# Mutating a minibinder against a bacterial Smr domain-containing protein

The target is a bacterial Smr domain-containing protein.

Target sequence: MKLKLNVYPMIPDMDEKLAEIIQKAVDNRAKIVEIAYGEAADNVKKRILNFLRKKDICKLYSRLEKTDKGWGRIYVHFRWED

Starting binder sequence: GLRRREARLERRLARLSRQSDAALRRKSRLLYLRDRRGQDVEAEIDRAWNRVVELFDRMDVVIRALRAVRAALAA

All structures and binding effects described here are computed predictions, not measurements.

## Variant 1: D60→Y

Computed against the starting binder, our first working design, D60→Y is strongly negative for binding. D60, on the binder's second helix, forms salt bridges with target K45 and K66 and rests against K66, although it also lies near the like-charged target D42.

The tyrosine variant cannot be placed reliably on the target, so its contacts are unknown. A bulky, neutral ring probably suits this pair of lysines poorly compared with a compact carboxylate. The working design keeps D60.

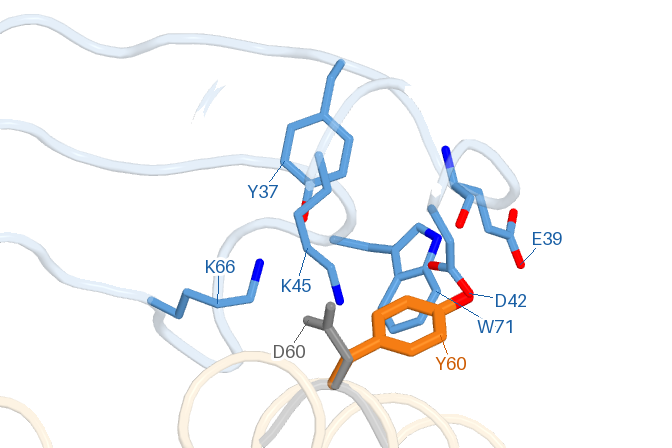
Binder D60→Y laid onto the earlier pose, with the old side chain in gray, the new one in orange and target residues, including D42, K45 and K66, in blue. Each close-up shows one of several predicted models, with close polar atoms joined by dashes; the description keeps to bonds found in a majority of the models.

## Variant 2: E42→G + D60→E

Introduced into this binder, E42→G + D60→E is a predicted setback for binding. Glycine at binder position 42, in helix 2, gives up a salt bridge to target K55. The longer E60 still pairs with target K45 and remains near target D42, but loses its hold on K66. Binder L24 also slips off target R63.

Keeping a charge does not guarantee keeping its partners. Glycine also tends to destabilize helices, so either mutation could be responsible. Neither is kept.

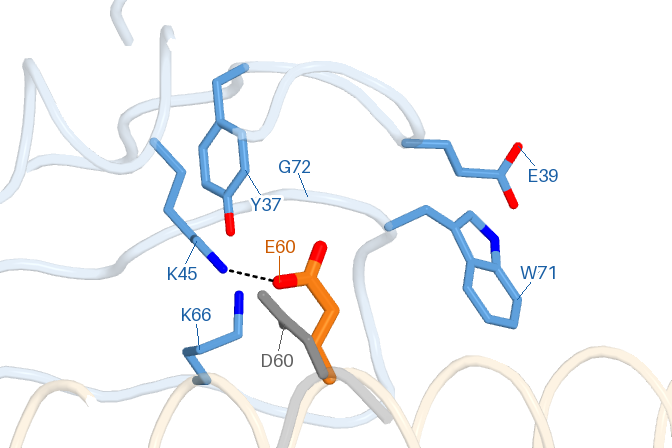
Binder D60→E among target residues including Y37, K45 and K66.

## Variant 3: D46→Q + D60→Y

Our calculations indicate that D46→Q + D60→Y strongly disfavors complex formation. Binder D46, in helix 2, normally pairs with target R53, so this variant removes the acidic partners of target R53, K45 and K66 at once.

Again, no dependable bound arrangement emerges. Because D60→Y is already very damaging alone, we learn little about glutamine at position 46. Both aspartates stay.

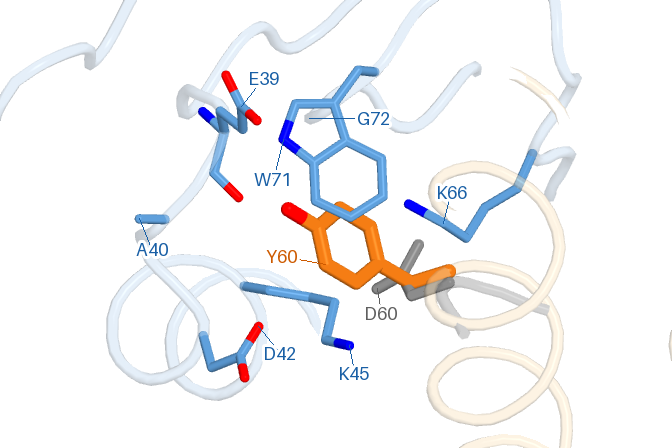
Binder D60→Y from the double mutant, superimposed on the earlier pose near target D42, K45, K66 and W71.

## Variant 4: E10→K + E42→S

The model suggests that E10→K + E42→S leaves affinity higher than before. In binder helix 1, E10 holds a negative charge near target D68, whereas K10 only grazes that aspartate. Binder S42 gives up the bridge to target K55 and finds no lasting partner. Elsewhere, binder K27 gains a hydrogen bond to the backbone of target R53.

Relief of repulsion near target D68 is a plausible explanation, but neither mutation is tested alone. Both enter the working design.

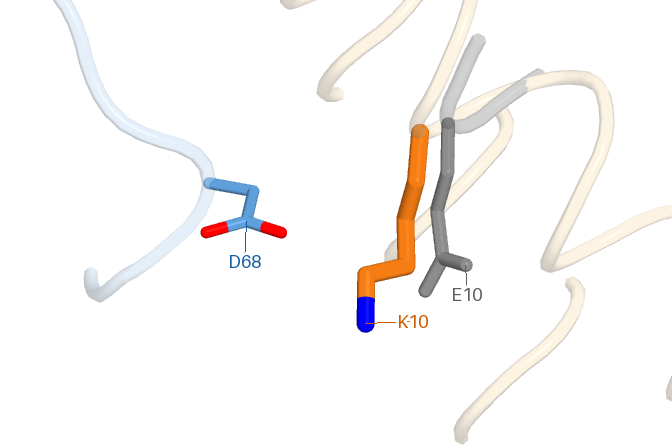
Binder E10→K beside target D68.

## Variant 5: I63→T

The predicted affinity with I63→T trails that of the working design by a wide margin. Binder I63, in helix 2, lies against K66 and T67 in a target loop, and threonine retains only K66. Other contacts rearrange too: binder W49 leaves target L64, binder R67 trades target W71 for G70, and binder D60 gains contacts with target Y37 and K45.

Threonine is branched like isoleucine but smaller and polar, so it probably covers this loop less well. I63 stays.

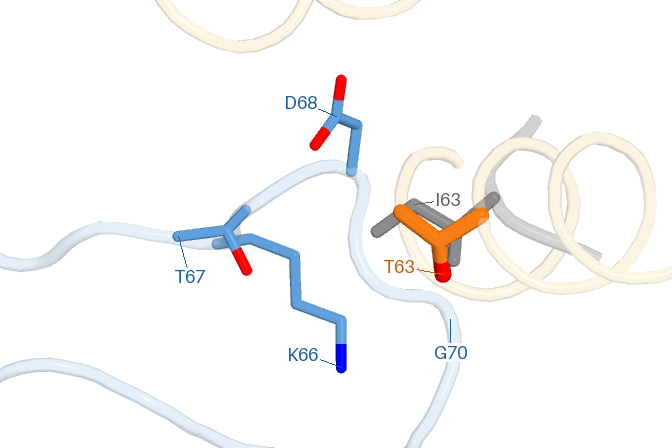
Binder I63→T against target K66, T67, D68 and G70.

## Variant 6: K27→F

Compared with the working design, K27→F computes as positive for binding. Binder K27, in helix 1, touches target C58 and donates a hydrogen bond to the backbone of target R53. Phenylalanine gives up that bond and settles against both residues.

An aromatic ring offers a broad face for arginine and cysteine, and the swap also removes a positive charge near R53. These benefits may outweigh the lost bond. F27 joins K10 and S42 in the working design.

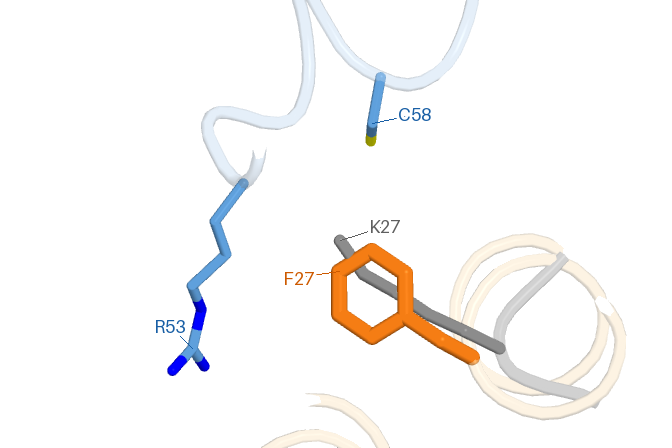
Binder K27→F beside target R53 and C58.

## Variant 7: W49→R

In this binder, W49→R is expected to be a setback for binding. The helix 2 tryptophan covers L49, L52 and R53 on a target helix. Arginine still reaches target L49, touches K46 and N50, and hydrogen-bonds to N50, but brings positive charge close to target K46 and R53.

The binder shifts, separating its F56 from target L49 and breaking the bridge from its D60 to target K45. Charge repulsion and poorer hydrophobic coverage are both likely costs. W49 is retained.

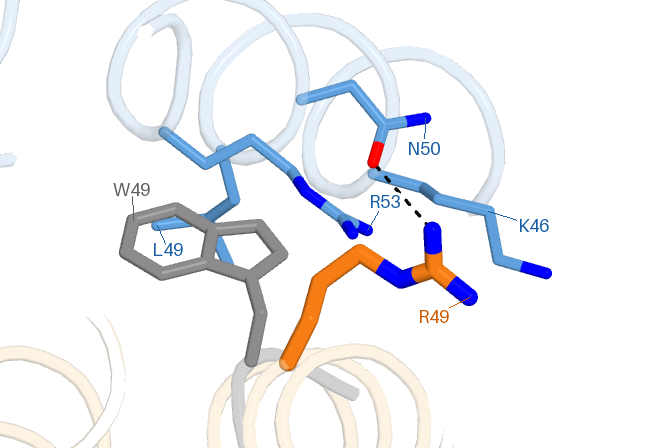
Binder W49→R near target K46, L49, N50 and R53, with the old binder laid onto the new pose.

## Variant 8: L24→N

Our calculations indicate that L24→N disfavors complex formation. Binder L24, in helix 1, contacts target Y61, R63 and L64. Asparagine stays against R63 and hydrogen-bonds to the L64 backbone, while binder S28 gains a bond to the backbone of target S62.

New hydrogen bonds need not be a net gain. An amide must shed water to approach this target strand, and its new bond may not repay that cost. The working design keeps L24.

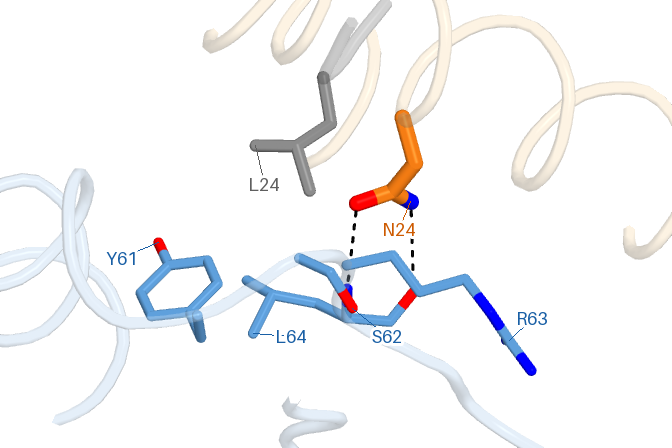
Binder L24→N alongside target Y61, S62, R63 and L64.

## Variant 9: S28→N

The modelled affinity with S28→N falls short of the working design's. Binder S28, in helix 1, has no persistent target contact. Asparagine reaches target R63 and hydrogen-bonds to the backbone of target L64. Binder L31 and R34 pick up contacts with target S62 and Y61, respectively, while binder D21 comes near the like-charged target D68.

As in variant 8, an asparagine bonded to this backbone accompanies a poorer result. Dehydrating the amide or the new repulsion could contribute, though the contacts do not settle it. S28 stays.

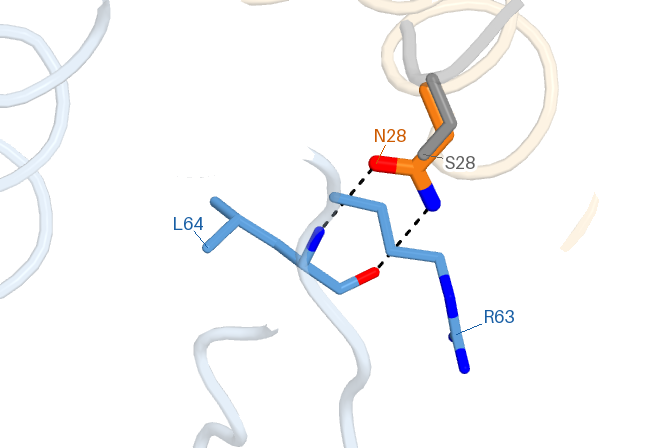
Binder S28→N near target R63 and L64, with the old binder superimposed on the new pose.

## Variant 10: L24→A

Computed against the working design, L24→A is essentially flat for binding. Alanine loses leucine's contacts with target Y61, R63 and L64 and makes no stable ones of its own.

That packing therefore seems dispensable. It also sharpens our reading of variant 8, where introducing asparagine probably matters more than removing leucine. With no clear gain, the working design keeps L24.

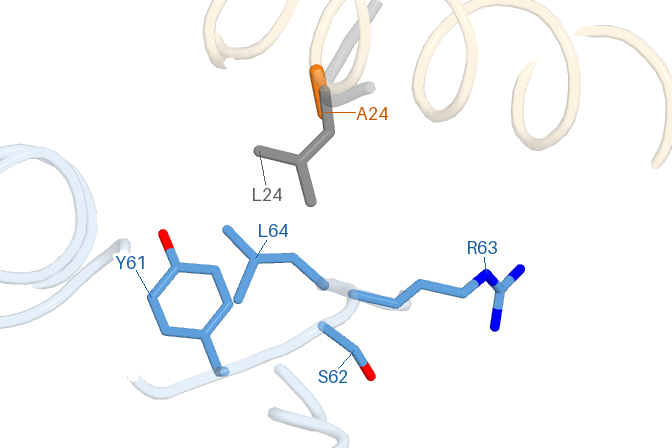
Binder L24→A facing target Y61, S62, R63 and L64.

## Variant 11: F56→L

Introduced into this binder, F56→L is predicted to be a roughly neutral change. Binder F56, in helix 2, nestles among target L49, L64, K66 and I74, and leucine keeps only K66. Meanwhile, binder S17 gains a hydrogen bond to target R63, and binder D60 is no longer close to target D42.

These adjustments may offset the lost packing, or the ring may contribute less than its many neighbors suggest. F56 remains in place.

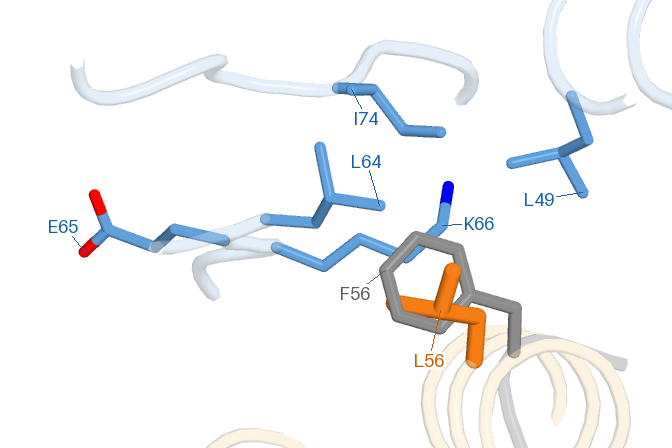
Binder F56→L among target L49, L64, E65, K66 and I74.

## Variant 12: L13→A

Our calculations indicate that L13→A strongly disfavors complex formation. Binder L13, in helix 1, leans on target D68, a contact that alanine cannot maintain. Binder D60 gains some packing against target K45.

The lost contact hardly explains so large an effect. Leucine may also brace the binder's helices where they meet the target loop, but that is conjecture. L13 is kept.

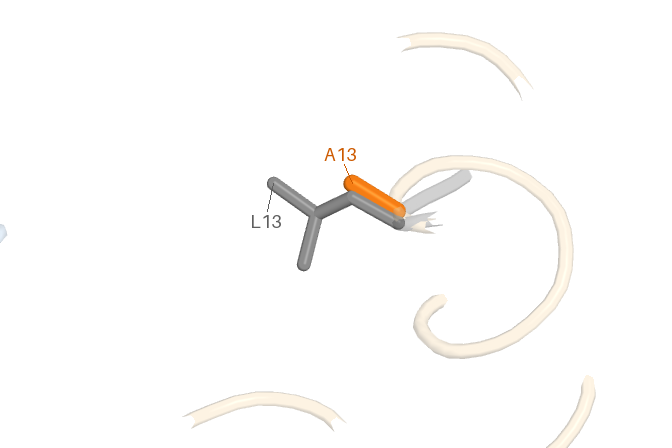
Binder L13→A with the old binder laid onto the new pose and no target residue close enough to be drawn.

## Variant 13: R34→D

The model suggests that R34→D leaves affinity about where it was. In the starting binder, this helix 1 arginine sits against the like-charged target K55, but in the working design it has no lasting target contact. Aspartate makes none either.

Reversing a charge probably matters little when neither side chain engages the target. The mutation is not carried forward.

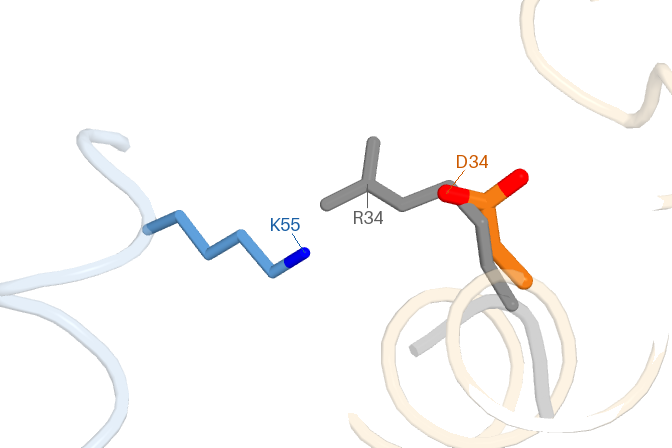
Binder R34→D shown with target K55.

## Variant 14: S28→N + R37→Y

The computed affinity with S28→N + R37→Y trails that of the working design. Binder N28 again meets target R63 and bonds to the backbone of target L64. The binder shifts, and its R34 bonds to the backbone of target Y61. Binder position 37, also in helix 1, has no regular target partner as either arginine or tyrosine.

The result resembles S28→N alone, suggesting that the tyrosine does little to offset it. Neither mutation is adopted.

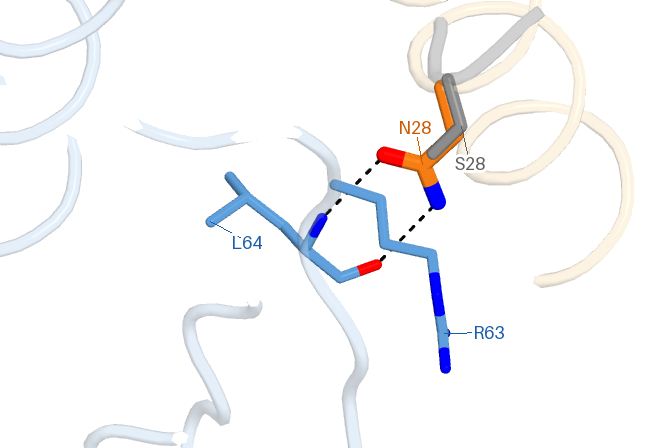
Binder S28→N from the double mutant beside target R63 and L64, with the old binder laid onto the new pose.

## Variant 15: D21→E + I63→L

Relative to the working design, D21→E + I63→L computes as negative for binding. In binder helix 1, E21 preserves the packing and salt bridge that aspartate makes with target R63. Binder I63 contacts target K66, T67 and D68, while leucine exchanges T67 for W71.

Loss of target T67 echoes I63→T and hints that isoleucine's shape matters. However, the longer, more flexible glutamate could carry its own cost, and the two effects cannot be separated here. D21 and I63 stay.

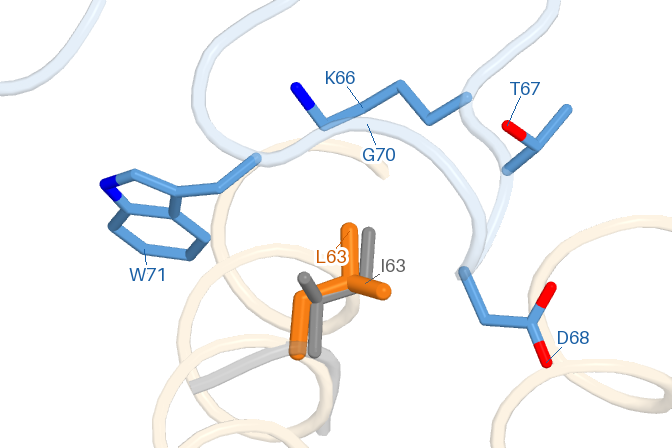
Binder I63→L next to target K66, T67, D68, G70 and W71.

## Variant 16: D35→E

Placed in this binder, D35→E is expected to be about neutral for binding. Binder D35, in helix 1, only brushes target K55. Glutamate's extra methylene lets it lie against that lysine and form a salt bridge.

Such a pair may gain little overall, because water competes for both charges and two flexible side chains must become ordered. The working design retains D35.

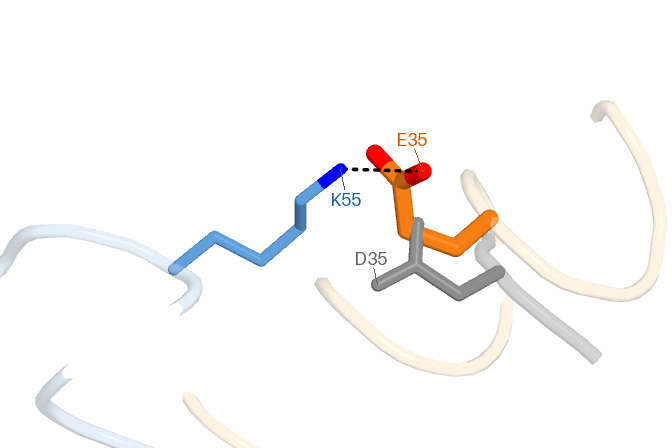
Binder D35→E beside target K55.

## Variant 17: F27→L

Our calculations indicate that F27→L heavily disfavors complex formation. Where the binder's phenylalanine lies against target R53 and C58, leucine loses R53 and scarcely reaches C58.

Hydrophobicity alone seems insufficient here, and the reach and flat face of the ring probably matter. The same substitution is tolerated at binder position 56, showing how much its effect depends on the surroundings. F27 stays.

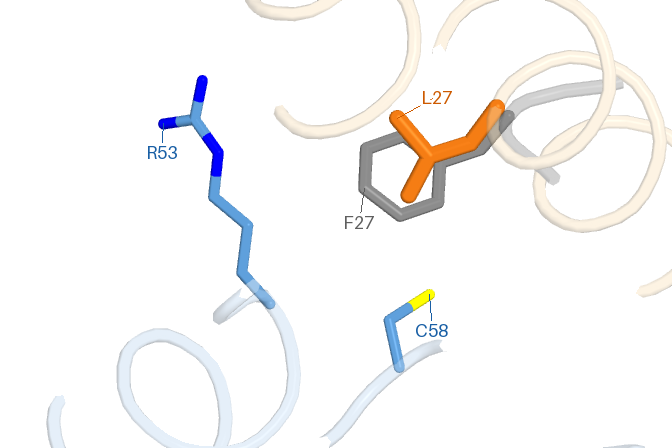
Binder F27→L facing target R53 and C58.

## Variant 18: I45→Q + R64→N

The model suggests that I45→Q + R64→N leaves affinity lower than before. Both positions lie in binder helix 2. Residue 45 makes only glancing contact with target R53 before and after, while N64 replaces arginine's salt bridge to target D42 with a hydrogen bond. The binder repositions, bringing its L31 against target S62.

Losing the charge pair is a plausible cost, but glutamine could also disturb the binder's own packing. Neither effect is isolated, and neither mutation is kept.

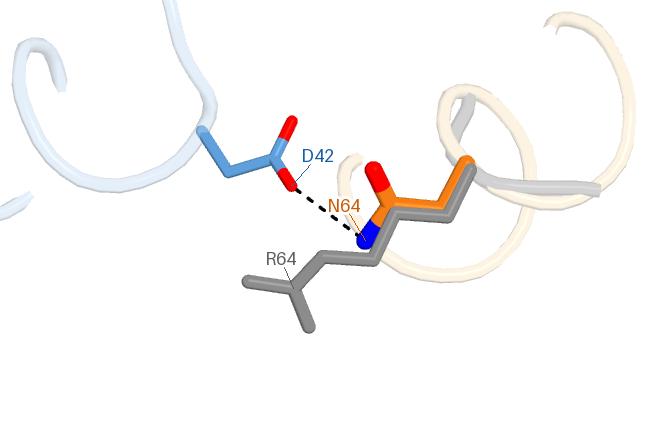
Binder R64→N near target D42, with the old binder superimposed on the new pose.

## Variant 19: F27→Y

The predicted affinity with F27→Y roughly equals that of the working design. Tyrosine preserves the ring's contacts with target R53 and C58 and adds a hydrogen bond to the R53 backbone. Binder S17 also bonds to target R63, and binder D60 no longer lies near target D42.

Together with F27→L, this points to the aromatic ring as the useful feature, with little net benefit from the hydroxyl. The working design keeps F27.

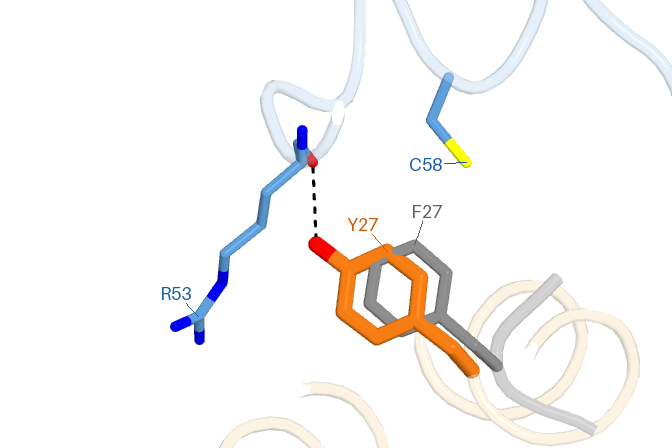
Binder F27→Y against target R53 and C58.

## The final design: E10→K + K27→F + E42→S

The best design overall is variant 6. It is predicted to bind far better than the starting binder, and its interface is modelled with confidence.

Final binder sequence: GLRRREARLKRRLARLSRQSDAALRRFSRLLYLRDRRGQDVSAEIDRAWNRVVELFDRMDVVIRALRAVRAALAA

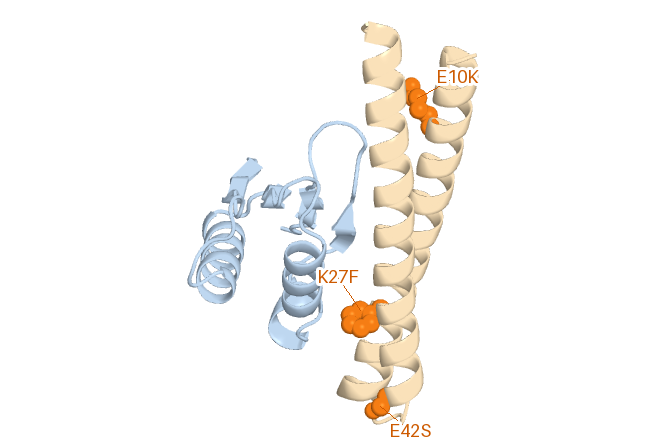
The whole final complex, with the target in pale blue, the binder in pale orange and the side chains from E10→K, K27→F and E42→S as orange spheres.

## What this target wants from a binder

The predictions favor aromatic side chains around target R53: phenylalanine or tyrosine at binder position 27, which also reaches target C58, and tryptophan at 49, which also covers target L49 and L52. At the target loop from K66 to D68, they favor substantial aliphatic side chains, namely binder L13 and I63.

The favored design also matches the target's charges. Binder D60 bridges target K45 and K66 and hydrogen-bonds to target Y37. Binder D21, D46 and D57 pair with target R63, R53 and K45, respectively, while binder R64, R67 and R70 pair with target D42, E39 and D68, although none of these is tested alone. Binder K10 and S42 are favored as a pair, possibly because an acid near target D68 is removed.

The predictions argue against tyrosine at binder position 60, arginine at 49, alanine at 13, threonine at 63, leucine at 27 and asparagine at 24 or 28. They tolerate alanine at 24, leucine at 56, aspartate at 34 and glutamate at 35, each introduced singly. Overall, they favor preserving side-chain shape at binder positions 13, 27, 49 and 63 and the aspartate at 60 over adding hydrogen bonds to the target backbone.